Biochemist: What are we starting with, and how does it sit?

The target, a condensation domain-containing protein from a Pseudonocardiales bacterium: MSGDPGNAHGLGDTHRQFKGDGMSNNQYRSLPLTAAQTGMWFAQQLDPSNPSYKAVEYIELRGPVDLKLIEAALRQTVADTDALRLHVQADDEHVWQNVEGFVDWLLPMMDLRDAADPWTRAQEWMRADLSRPFDLTRGPMFTLTVLQLAADHFLLHCSAHHLTMDGFGFSLFVRRVSQVYTC

The starting minibinder, 73 residues long: MKERRFVKSEDAIVFDFDPDTGGVVLTIVPADEADAVLGPNTIVITPYRLVDDDDDGAEPSAEFFEELREALR

Structural biologist: All structures and outcomes here come from computation, not from experiment. The binder's fourth strand pairs with a target strand, its V44, T46, Y48 and L50 making backbone hydrogen bonds to target R62, E60, Y58 and V56. Binder F15 and F64 rest on the target helix running from F170 to Y181, while binder F6 lies against target V56, Y58 and M126. Binder D35 and E67 form salt bridges with target R62 and R175.

Biochemist: What do T42V, T46I, Y48G and S61I do together?

Structural biologist: The modelled interface improves, and this mutant becomes the baseline. On strand 4, I46 adds packing against target E60, while G48 gives up the tyrosine's side-chain contacts but keeps the backbone bond. Binder K8 now pairs with target E60, and F6 trades target V56 for Q123 and R127. Removing the ring may make room for strand 1, though no edit is isolated.

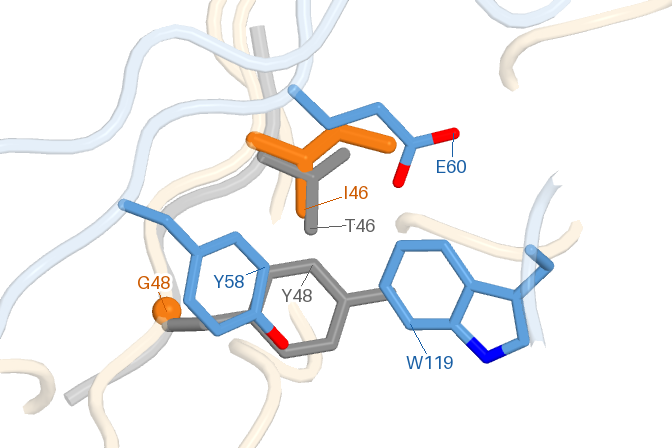
Y48G and T46I beside target Y58, E60 and W119, with old side chains gray, new ones orange and target residues blue. In every panel, a dashed line is a polar contact in that particular model; a bond that most other predictions lack is treated as absent in the text.

Biochemist: And V7F, F15L, V44K and P47N?

Structural biologist: That mutant ranks far lower and sits differently. K44 loses the backbone bond to target R62, L15 only grazes the helix that F15 covered, and N47 leaves target F170. F7 meets target L69 and A72 in the new arrangement.

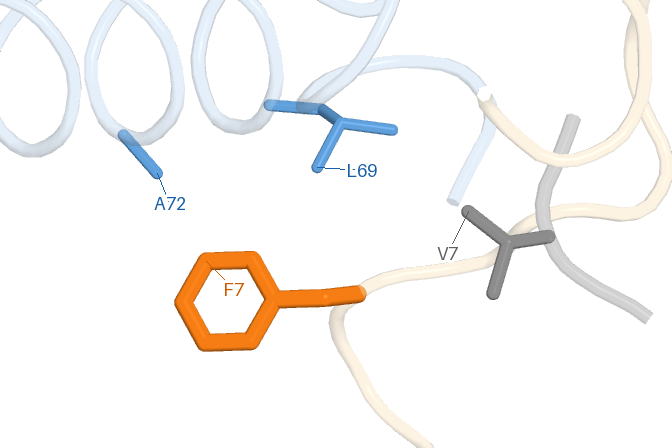
V7F with target L69 and A72, the old binder overlaid on the new pose.

Biochemist: What about R5L, K8N, V44A and L50A?

Structural biologist: Predicted affinity is much lower, and no reliable placement emerges. Asparagine cannot keep the salt bridge to target E60, and alanine offers target V56 and L130 less nonpolar surface than L50 does. Either loss could contribute.

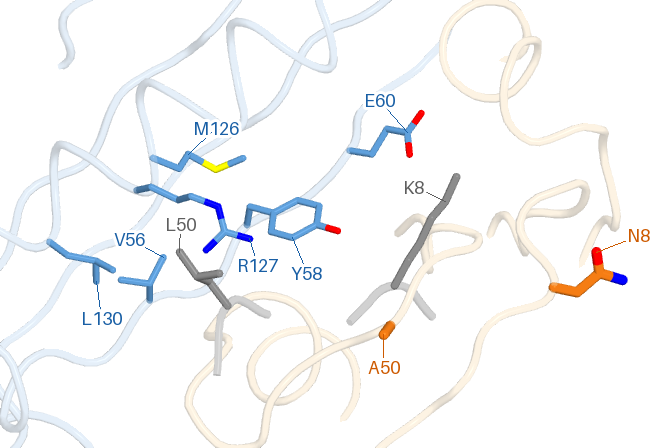
K8N and L50A overlaid on the baseline pose, near target V56, E60 and L130.

Biochemist: How do R4L, F6K, K8R and R49V fare?

Structural biologist: The modelled interface deteriorates. In a binder loop, L4 cannot make arginine's hydrogen bonds to the backbone of target P51 and K54. On strand 1, K6 stays on target Y58 and reaches W119 but leaves Q123, M126 and R127, a patch that may prefer a broad ring.

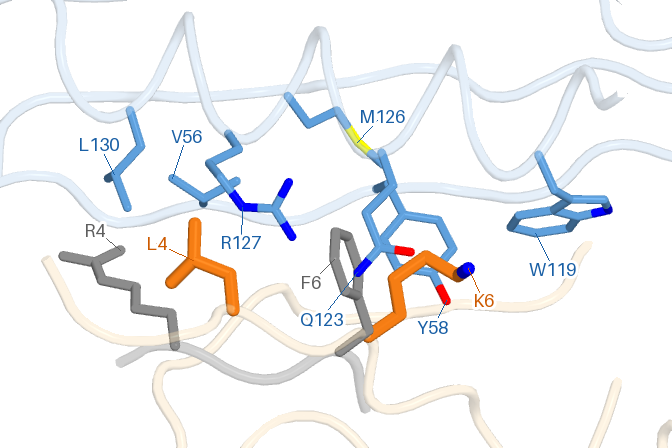
R4L and F6K among target Y58, W119, Q123, M126, R127 and L130.

Biochemist: Suppose the edits are R5K, G22F, D35R and I46K.

Structural biologist: The result is a poorer predicted binder. K46 gains a salt bridge to target E60, but binder K8 loses its own, so one partner seems simply to replace another. Reversing the charge at 35, in helix 1, also removes the bridge to target R62.

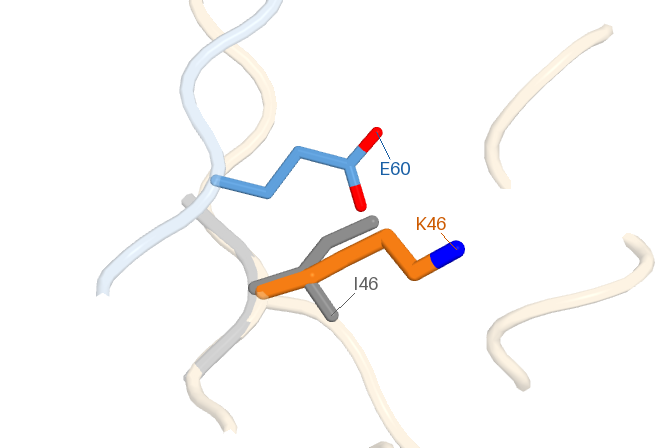
I46K beside target E60.

Biochemist: What happens with V25E, I45M, P47L and E66D?

Structural biologist: The ranking is essentially unchanged, so the baseline stays. M45 and L47 keep their contacts with target L61 and F170, and both reach I59. This nonpolar patch appears to tolerate other nonpolar side chains. The other edits make no lasting target contact.

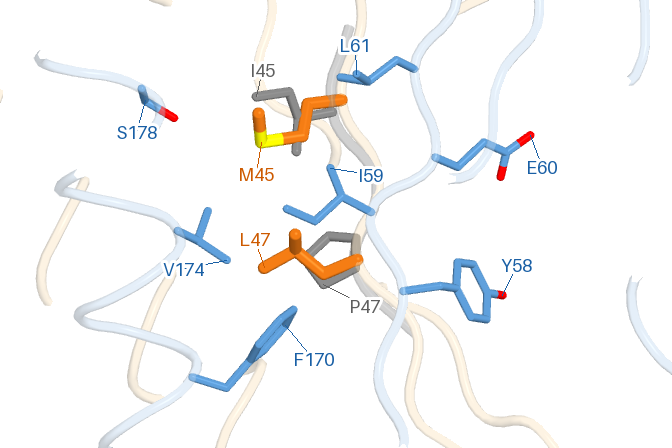
I45M and P47L with target I59, L61 and F170.

Biochemist: And F6R, K8V, V24K and F64L?

Structural biologist: The modelled interface deteriorates sharply. R6 hydrogen-bonds to target Y58 but abandons Q123, M126 and R127. V8 loses the bridge to target E60, and L64, in helix 2, slips off target F170. New contacts, including a salt bridge from binder R49 to target E57, do not compensate.

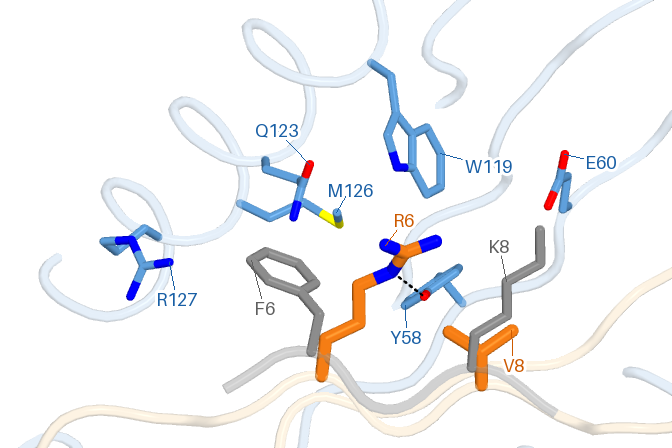
F6R and K8V near target Y58, E60, W119 and M126.

Biochemist: What comes of F15A, V44Y, I45N and G48M?

Structural biologist: A much poorer predicted binder, whose position is uncertain. Alanine removes the ring that lay on target V174, V177 and S178, and asparagine puts a polar group where I45 met target L61. Both plausibly undermine the hydrophobic contact.

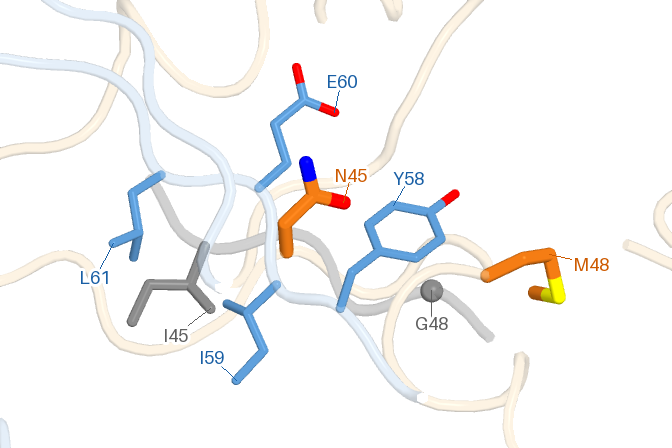
G48M and I45N overlaid on the baseline pose, along target Y58, I59, E60 and L61.

Biochemist: How about F6Y, V7I, V44A and F64L?

Structural biologist: This mutant ranks far lower, again without a dependable pose. The edits add a hydroxyl to the ring facing target M126, shrink the side chain on target F170, and swap strand-favoring valine for alanine opposite target R62. Without new contacts to inspect, the cause stays open.

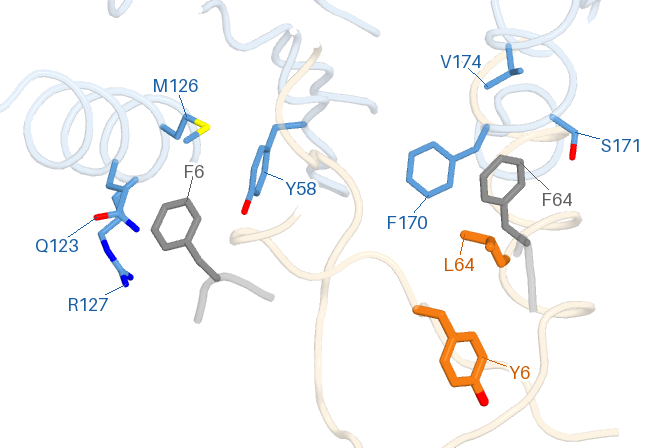
F6Y and F64L overlaid on the baseline pose, near target Y58, M126, F170 and S171.

Biochemist: What do D20E, A31L, V37Y and A71E give?

Structural biologist: Predicted affinity is higher, and all four carry forward into the baseline. Only E71, in helix 2, reaches the target, forming a salt bridge with R175 that alanine could not. That is the likeliest explanation, but indirect effects are possible, since binder F15 also shifts from target V174 toward Y181.

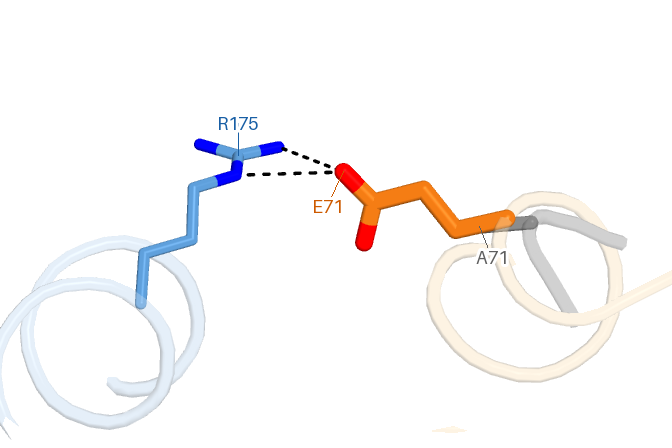
A71E beside target R175.

Biochemist: From there, what about G22S, D35Y, I46Y and R49W?

Structural biologist: Predicted affinity is far lower. Y35 still leans on target R62 but has no charge for the salt bridge, while Y46 makes much the same contacts as isoleucine. Binder V24 and I43 both lose their packing against target Y181, so the damage may extend beyond the edited sites.

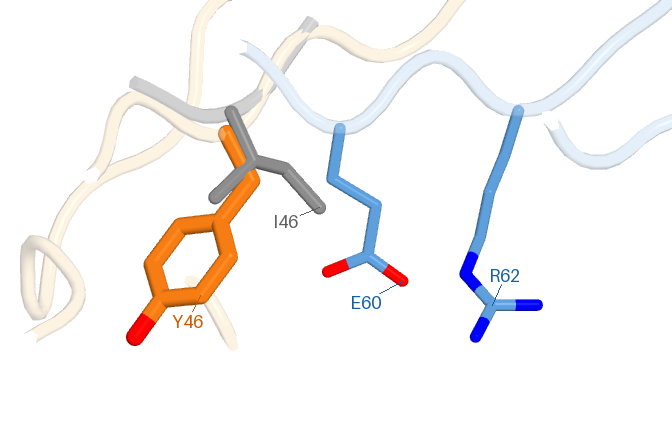
I46Y with target E60 and R62.

Biochemist: And F6H, K8F, F17I and V24T?

Structural biologist: The mutant ranks lower. The smaller, more polar H6 hydrogen-bonds to target Y58 but lets go of M126 and R127. F8 exchanges the bridge to target E60 for packing on Y58 and W119. I17 stays against target Y181, whereas T24 leaves it and hydrogen-bonds to target S178.

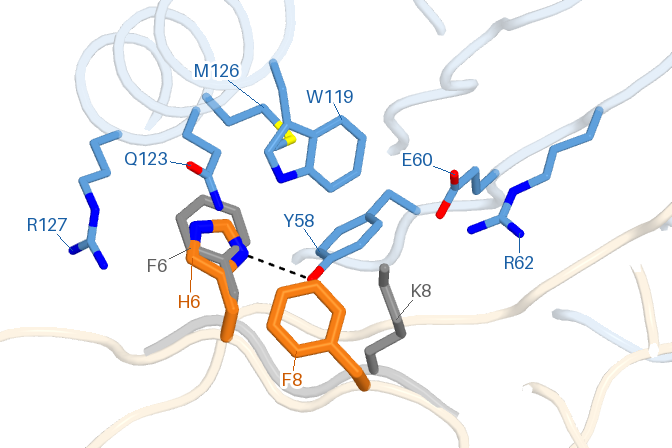
F6H and K8F among target Y58, E60, W119, M126 and R127.

Biochemist: What is the effect of D16S, V42T, I61N and E71R?

Structural biologist: The modelled interface deteriorates markedly. R71 loses the salt bridge and carries the same charge as target R175, which fits a preference for an acid there. T42 brushes the target as valine did, S16 stays clear of it, and N61 settles against target F170, so their contacts explain little.

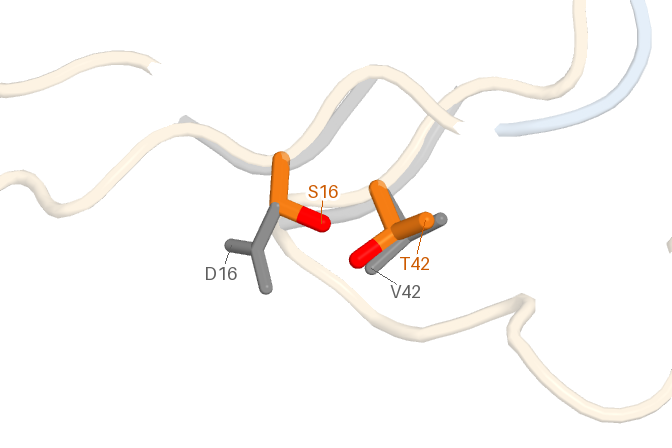
V42T and D16S, with no target residue near enough to draw.

Biochemist: How do K2M, K8N, I46Y and G48W compare?

Structural biologist: They make a far poorer predicted binder. W48 gains contacts with target Y58, W119 and E60, but F6 loses target Q123 and R127, and the salt bridges from binder positions 8 and 35 disappear. This partly recalls the starting design with Y48, suggesting that a large ring here crowds strand 1.

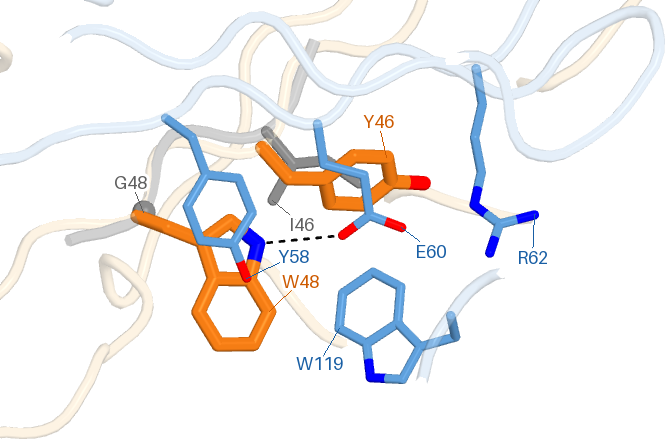
I46Y and G48W beside target Y58, E60, R62 and W119.

Biochemist: What about V7F, P40E, V42P and E71A?

Structural biologist: That combination ranks much lower. A71 gives up the bridge to target R175. Proline, lacking a backbone NH, may also distort strand 4 at position 42, and its neighbor I43 does come away from target Y181.

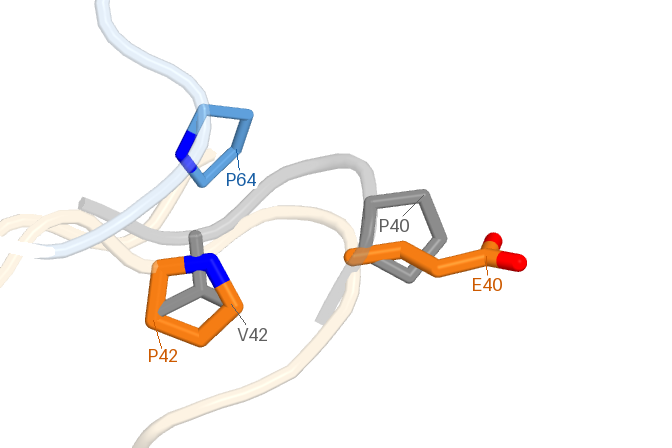
V42P and P40E near target P64.

Biochemist: And V24T, D35Y, P47W and R49L?

Structural biologist: Predicted affinity is lower. On strand 4, W47 keeps target F170 and hydrogen-bonds to E57, which L49 also touches. Y35 again forfeits the salt bridge to target R62, a loss that may outweigh those additions.

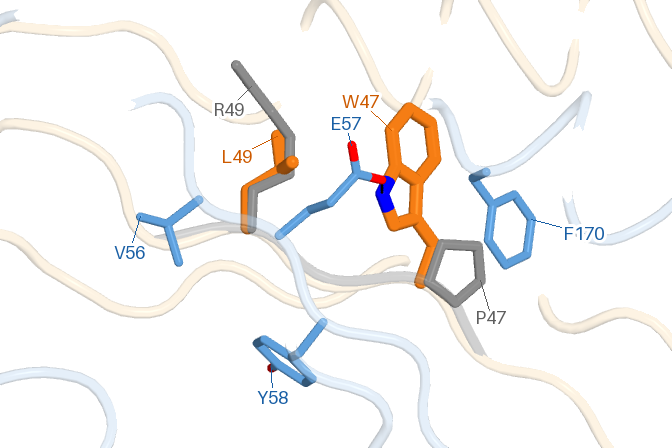
P47W and R49L with target V56, E57, Y58 and F170.

Biochemist: What follows from V7A, I13A, E33D and P47L?

Structural biologist: The modelled interface deteriorates. L47 moves from target F170 to I59 and V174, and binder F15 loses target V177 and Y181. P47L was tolerated in different company, so the alanines in strands 1 and 2 may be responsible, perhaps by loosening the binder's sheet.

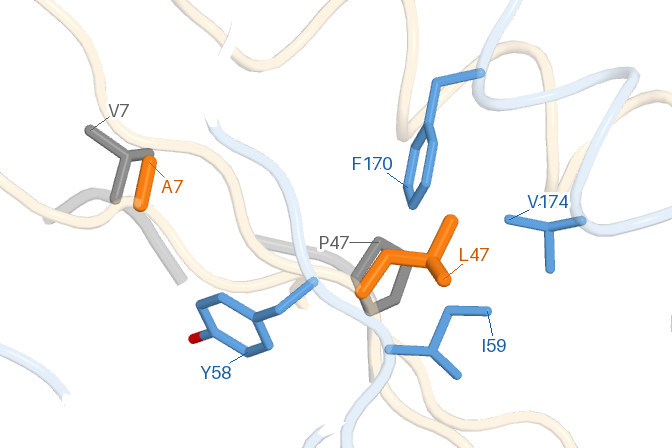
P47L and V7A near target Y58, I59, F170 and V174.

Biochemist: How about D35S, G39E, V44E and R49T?

Structural biologist: This is a much poorer predicted binder, with a shifted pose. None of the edited residues holds a lasting contact. Target R62 loses its backbone bond to binder position 44, its salt bridge to 35 and its packing with L38, so that end of the strand pairing seems to come undone.

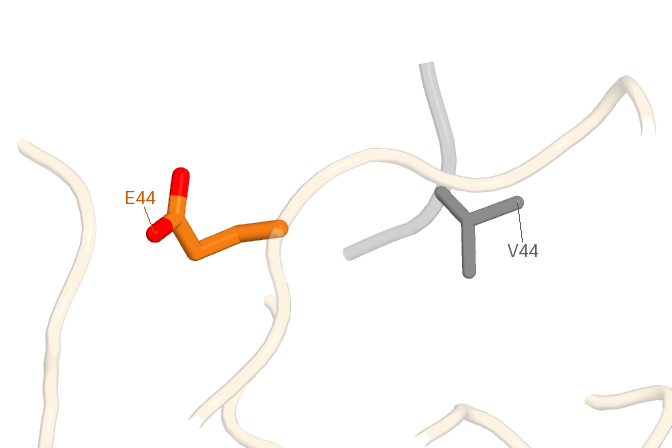
V44E, with the old binder overlaid on the new pose and no target residue near enough to draw.

Biochemist: Which design ranks highest overall?

Structural biologist: The one combining T42V, T46I, Y48G and S61I with D20E, A31L, V37Y and A71E. It ranks higher than the start, and its interface is predicted with confidence.

Its sequence: MKERRFVKSEDAIVFDFDPETGGVVLTIVPLDEADAYLGPNVIVIIPGRLVDDDDDGAEPIAEFFEELREELR

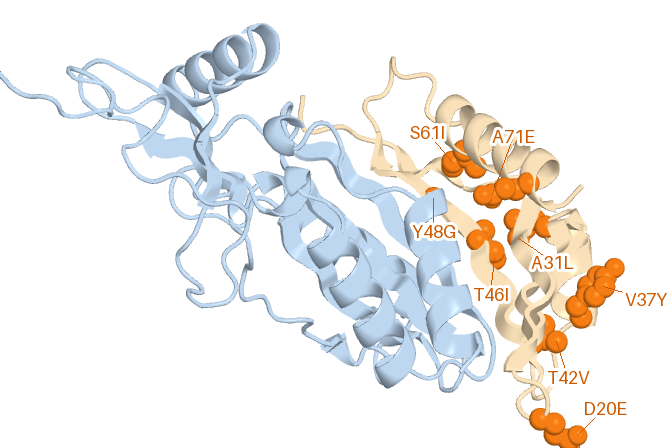
The final complex, with the target pale blue, the binder pale orange and side chains that differ from the start as orange spheres.

Biochemist: So what does this target want from a binder?

Structural biologist: The predictions favor a strand paired with target V56 to R62 through binder positions 44, 46, 48 and 50, carrying valine, isoleucine, glycine and leucine. Every mutant that replaces V44 has an altered or uncertain pose. They also favor nonpolar side chains around that strand: F6 against target Y58 and M126, positions 45 and 47 against target L61 and F170, and F15, I43 and F64 along the target helix bearing F170 and Y181. Complementary charges complete the site, with binder K8, D35 and E71 meeting target E60, R62 and R175.

The predictions disfavor polar replacements for F6, bulk at 48, and removing or reversing those charges, even when new contacts appear in exchange. Because the edits come in groups, each single-position preference remains an inference.